Side-chain swaps in a minibinder directed at a phosphoglycerate mutase family protein

The target was a phosphoglycerate mutase family protein, or possibly one domain of it: MAPTIHLVRHAQGFHNLSIENEQLSDPDLTPLGEEQCAALRAAFPHHDKLTKLLASPMRRTVYTCLHAFGTESLLPITALPVFQEVSAQPCDIGSPVAKVKAEFEGKADYTGVEEAWCEKGPSSKYQPTLEKLTVRGKEARRTLREIAGTGDEHIVVVSHGGFLHFLTDDWHGVPDGRATGWSNCEFRSYQFVDPTGEDEDAALRETEESWQRREGNTIAPTQTEQRELRPIVLEKMAPYLNLSVPNGKLQTVQG

The starting design was a 65-residue minibinder with three helices: MTEKEYARALRIFKENLEEYNKDIEKKGLEFDIEDLKEKALERYGKKGITEDILNRLFKRVFMGI

Co-folded model of the target and the binder:
């Protein structure tokens, strides 16, 4: 028996509606986003197996989790800043803990969210550099392994489109121009490659059911092939990811 | 850019990407993001779609950001 991690990109937020809306701070879900949550609740096949709800502390991810998965027995949602989005754009900067703690009282548990989680400058572990995102992805996977246990538990994590690639280290299709990123309110299911818990990287592999749901009768990449894709993605796509570039580090690919 | 204009631009970008991918597959060519952008600017530049807009649409469509 092995735990299953269901990784969900938040529903449509107001920042998704226009370029100018990317200046909104920690935006709300749109009315369409709320419809997407209802559709996800109806379509998700494993509600009766869920034991824990986790989310990025950002308002859009907590609301997505609440609307799509919330039940009295599963609340409160555990908010963890390790799942926050990549960039330092205004829409990707979280709210002060005091504000979100009050907003989600009784619905989400913010005790694991440090006061400084909103800071993404050079001294922050949340600065969007490739190195820090790689470290954060590993931290997120190891945290999930500790929470998931060793049984047949199902856990939901609601996070963000950019970060979910670093969390899973799943880069399939992206360098070939395929739109293989998570859609709003899309879930994909993963299990740990090493069920013994000894893998230092806590590597995740998408389940066959989840892969077939989005890729049909194709063969999923191996862990080795995924690791080989990562440098290719970063070379081709880094200019488009809004990453911070530390002095003496990786240069952007010339366009 | 209004929300309706952005939604239309996003829809057009997705359609253009599909057409581009079919064309390069037929010709045995590899995906080239700069070639895609150049062709998109040539085709849609008169409709106010700038390179900055294309970069933001690309990020949205490819990375889910």

In the starting model, the binder's first helix lay against target L17, S18 and I19, and its second met target Y240. The third helix and tail reached from target I19 and E22 to R9, G162, H165, M237 and L241. No experimental measurements were involved, so all structures and binding effects were computed predictions. Each variant was made from the best design so far, called the reference, and compared with it.

1. The I65V variant's engagement with the target was predicted to remain steady. The binder's terminal isoleucine had rested against target G162, whereas the shorter valine only grazed it, along with target R9, N16, E85 and G161. That packing apparently contributed little, and the starting design remained the reference.

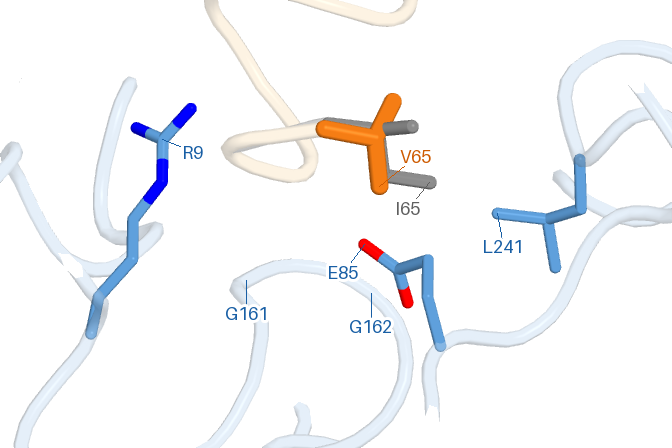
Swap I65V, with the old side chain in gray, the new one in orange, and target R9, E85, G161, G162 and L241 in blue. The close-ups each come from a single predicted structure, whose polar contacts are dashed; the text follows the consensus of the predictions, so the two can differ.

2. In a word, the prediction for F58I was better. The third-helix phenylalanine had touched target M237 and Y240. Isoleucine kept only the Y240 contact, while binder F62 gained one with M237. Binder R60 lost its bonds to target H15 and E22. A smaller hydrophobic residue may have let F62 settle more favorably, and the swap was carried forward.

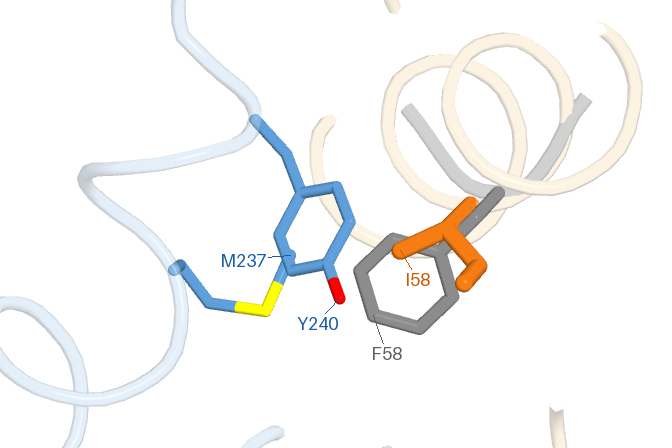
Swap F58I beside target M237 and Y240.

3. K37M was flagged by the modelling as probably looser than the reference. Lysine in the second helix had donated a hydrogen bond to target Y240, which methionine scarcely reached, and the bond from binder E34 to the same tyrosine also disappeared. The polar edge of Y240 thus seemed to prefer hydrogen-bonding partners, and K37 was kept.

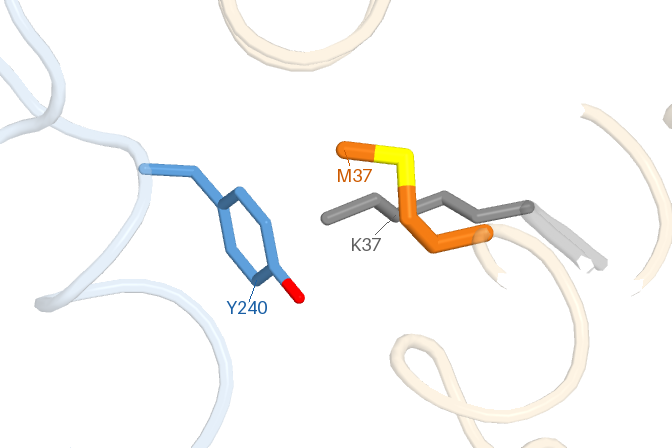
Swap K37M beside target Y240.

4. Once N21Q was introduced, binding was expected to stay level with the reference. The first-helix asparagine had hydrogen-bonded to the backbone of target G177, while the longer glutamine merely brushed target D176 and G177. Binder R60 also ceased to crowd the positive charge of target R9, perhaps offsetting the loss. The reference was unchanged.

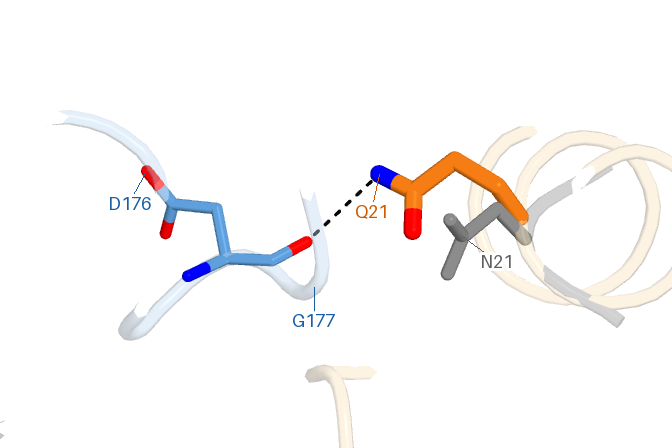
Swap N21Q near target D176 and G177.

5. Relative to the reference, M63R was predicted to strongly disfavor complex formation. Methionine, at the end of the third helix, had nestled among target H165, W171, M237 and L241. This largely nonpolar pocket probably could not accommodate a bulky charged group, although the variant could not be placed reliably on the target. The swap was dropped.

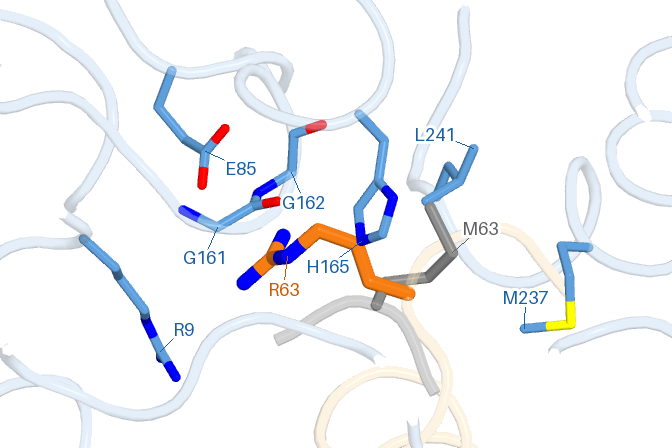
Swap M63R laid onto the reference pose, with target R9, E85, H165, M237 and L241.

6. The G64I variant's predicted engagement with the target faded sharply. The backbone of this tail glycine had hydrogen-bonded to target R9, and no dependable arrangement emerged with isoleucine. A branched side chain may have lacked room or prevented a backbone conformation open to glycine, which was retained.

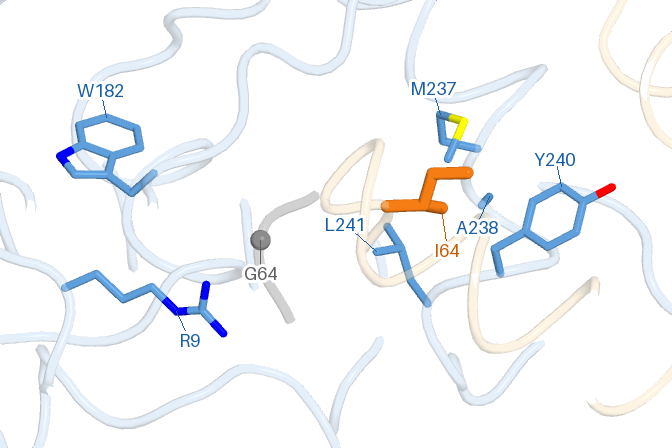
Swap G64I laid onto the reference pose, with target R9, W182, M237, Y240 and L241.

7. Put briefly, the computed outcome for R60I was far worse. The third-helix arginine had lain against target N16 and bonded to its backbone, despite sitting near the like charge of target R9. With isoleucine, the binder's placement became uncertain. The swap removed a charge but presumably left a nonpolar group in polar surroundings, and it was not adopted.

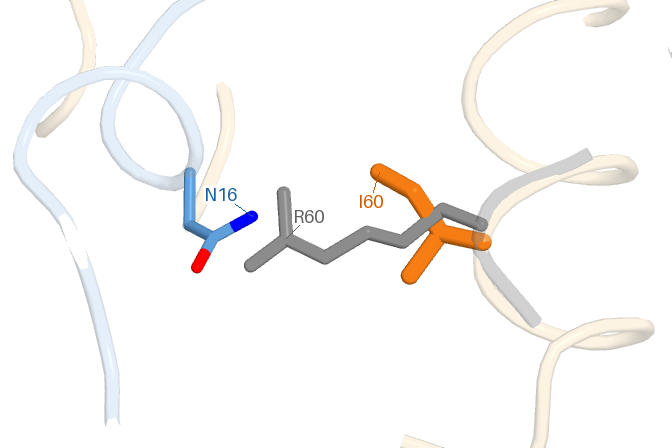
Swap R60I laid onto the reference pose, with target N16.

8. R60Q emerged from the calculations as probably tighter than the reference. Glutamine only skimmed target N16, and binder Y6 lost contact with target I19, so added contacts did not explain the gain. Taken with R60I, the result suggested that relieving repulsion from target R9 helped provided the side chain stayed polar. The swap joined F58I in the reference.

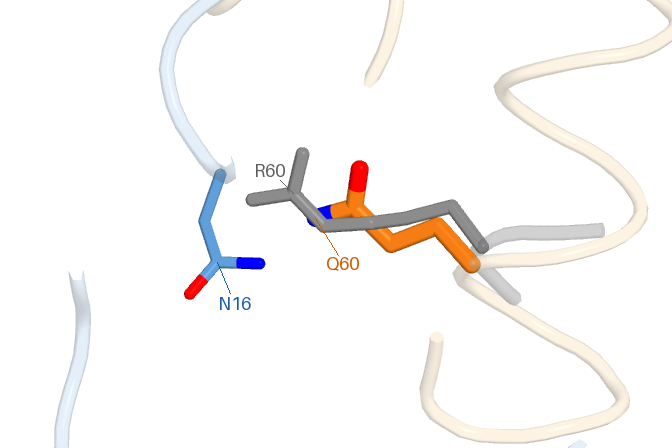
Swap R60Q beside target N16.

9. With G64N in place, binding was expected to fall far below that of the reference. Glycine had supplied the tail's backbone bond to target R9, whereas asparagine yielded no trustworthy complex. Since polar and nonpolar replacements had fared alike, space or backbone geometry seemed the likelier constraint. Glycine again stayed.

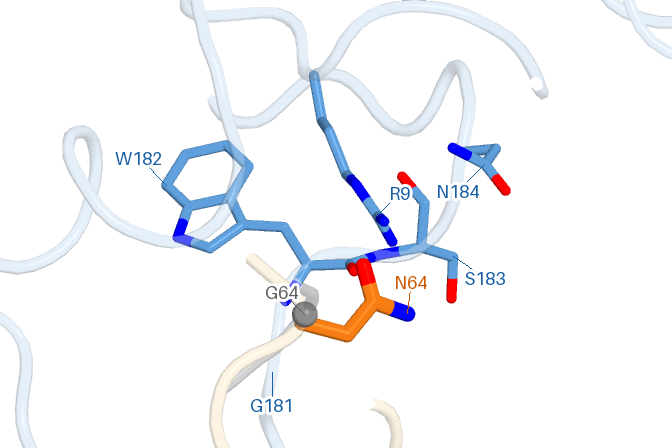
Swap G64N laid onto the reference pose, with target R9, G181, W182, S183 and N184.

10. Compared with the reference, N55W seemed to leave predicted complex formation unaffected. The third-helix asparagine had contacted target Y240, and tryptophan extended this to target I19 and P239. Binder E3 and I33 also gained packing, but binder I58 lost a contact the reference made with target M237, and binder K59 lost hydrogen bonds to target Q89 and N242. These changes may have cancelled, and N55 was kept.

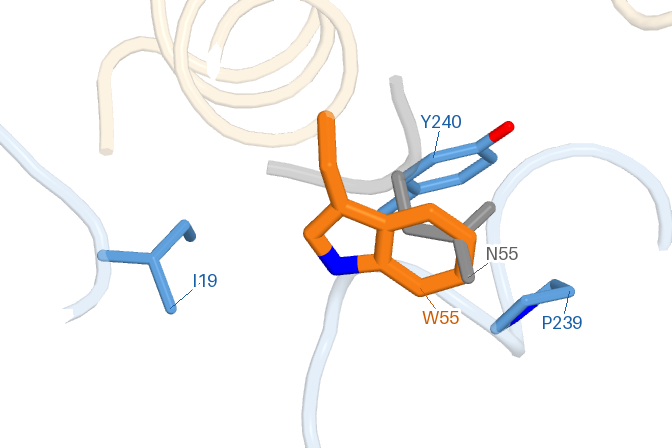
Swap N55W among target I19, P239 and Y240.

11. The M63H variant's engagement with the target was modelled as much weaker. In the reference, methionine lay against target H165, M237 and L241, with its backbone bonded to H165. Histidine gave no reliable placement, plausibly because a rigid polar ring could not follow the pocket as a flexible chain did. The reference stood.

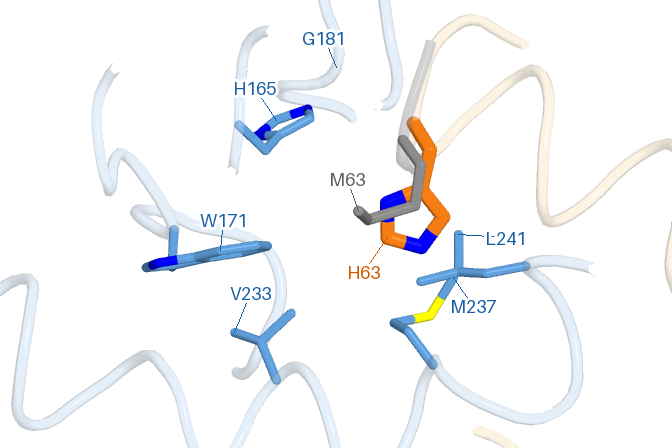
Swap M63H laid onto the reference pose, with target H165, W171, V233, M237 and L241.

12. In short, M63S was predicted to be far worse. The binder again lacked a credible position. Serine was unlikely to crowd the pocket, so the probable cause was loss of methionine's packing against target H165, M237 and L241. Methionine was retained, having outranked charged, aromatic and small polar replacements.

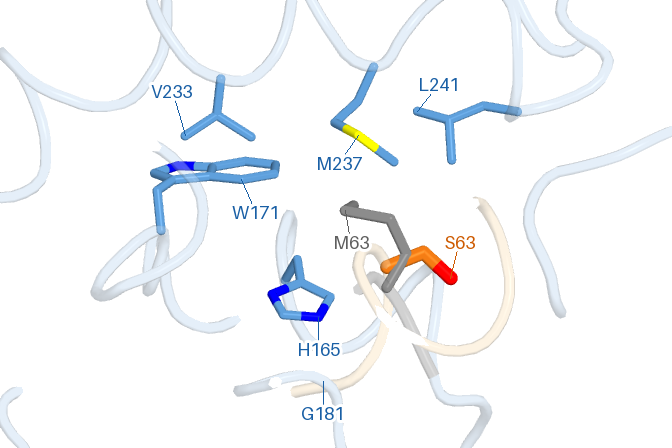
Swap M63S laid onto the reference pose, with target H165, W171, V233, M237 and L241.

13. F62S was flagged in the predictions as probably much looser than the reference. The third-helix phenylalanine had pressed against target V174, G177, R178 and M237, while its backbone paired with that of target G181. Serine left the complex poorly defined, suggesting that the large ring anchored the helix beside this target loop. The swap was discarded.

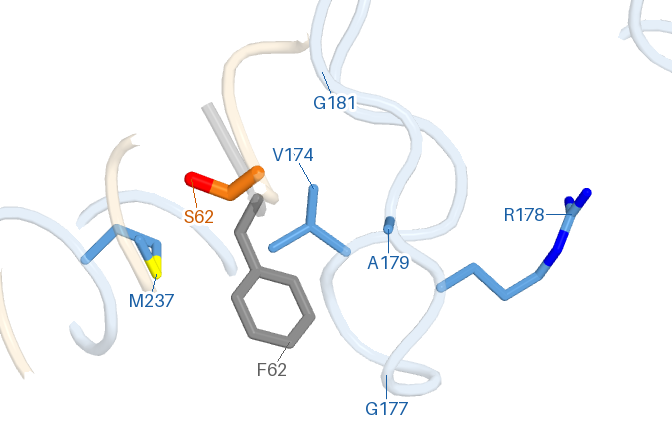
Swap F62S laid onto the reference pose, with target V174, G177, R178, G181 and M237.

14. Once I65Q was made, binding was expected to decrease. Glutamine preserved the terminal backbone bonds to target R9 and N16, and traded packing on target G162 for hydrogen bonds to target Q89 and D92. However, binder K59 lost its salt bridge to target E22, binder M63 its backbone bond to target H165, and binder I58 its contact with target M237. The new bonds apparently did not repay these losses, and I65 remained.

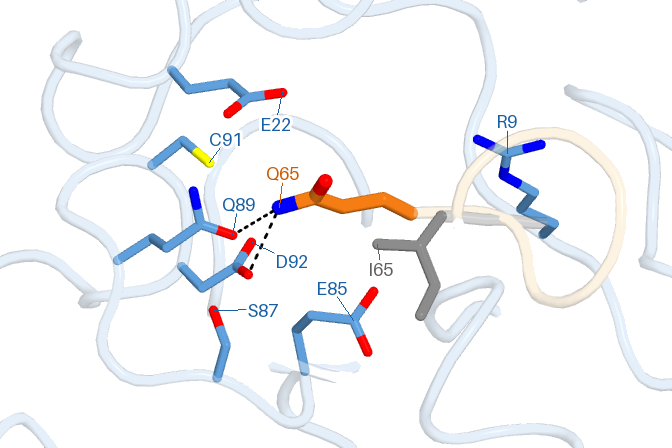
Swap I65Q near target R9, E22, E85, Q89 and D92.

15. Relative to the reference, V61S was predicted to favor complex formation. The third-helix valine had leaned on target A179, whereas serine made backbone-to-backbone hydrogen bonds with target T180 and G181. Binder E3 gained packing on target T30, P31 and L32, although binder I58 parted from target M237, and binder K59 from target Q89 and N242. The smaller side chain may have let the backbones approach, and the swap was kept.

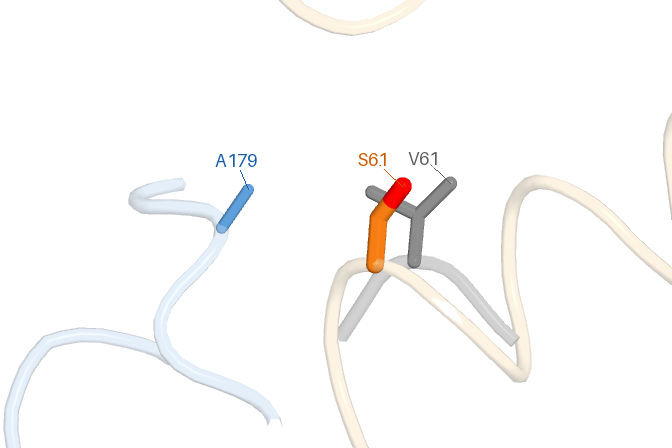
Swap V61S beside target A179.

The best design overall was F58I/R60Q/V61S, whose predicted binding ranked far above that of the start: MTEKEYARALRIFKENLEEYNKDIEKKGLEFDIEDLKEKALERYGKKGITEDILNRLIKQSFMGI

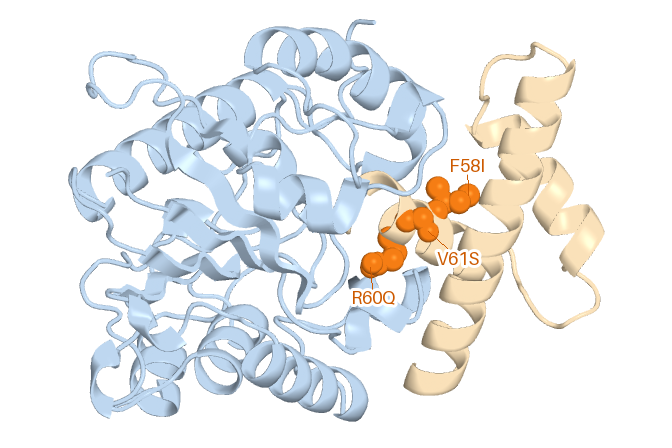
The whole final complex, with the target in pale blue, the binder in pale orange and the side chains of F58I/R60Q/V61S as orange spheres.

Taken together, the predictions favored an interface carried by the end of the binder's third helix and its tail. It called for a large hydrophobic ring at F62 against target V174 and M237, a flexible nonpolar M63 among target H165, M237 and L241, and glycine at position 64 for the backbone bond to target R9. Binder position 60 was best neutral and polar, its glutamine bonding in the final model to target R9 and the backbone of target W182. A small serine suited binder position 61, while near target Y240, isoleucine was preferred to phenylalanine at binder position 58 and lysine to methionine at 37.

The predictions disfavored polar or charged replacements at binder positions 62 and 63, either side chain tried at 64, isoleucine or a positive charge at 60, and glutamine in place of an aliphatic residue at 65. Extra bulk at position 55 brought new contacts but no expected gain in affinity.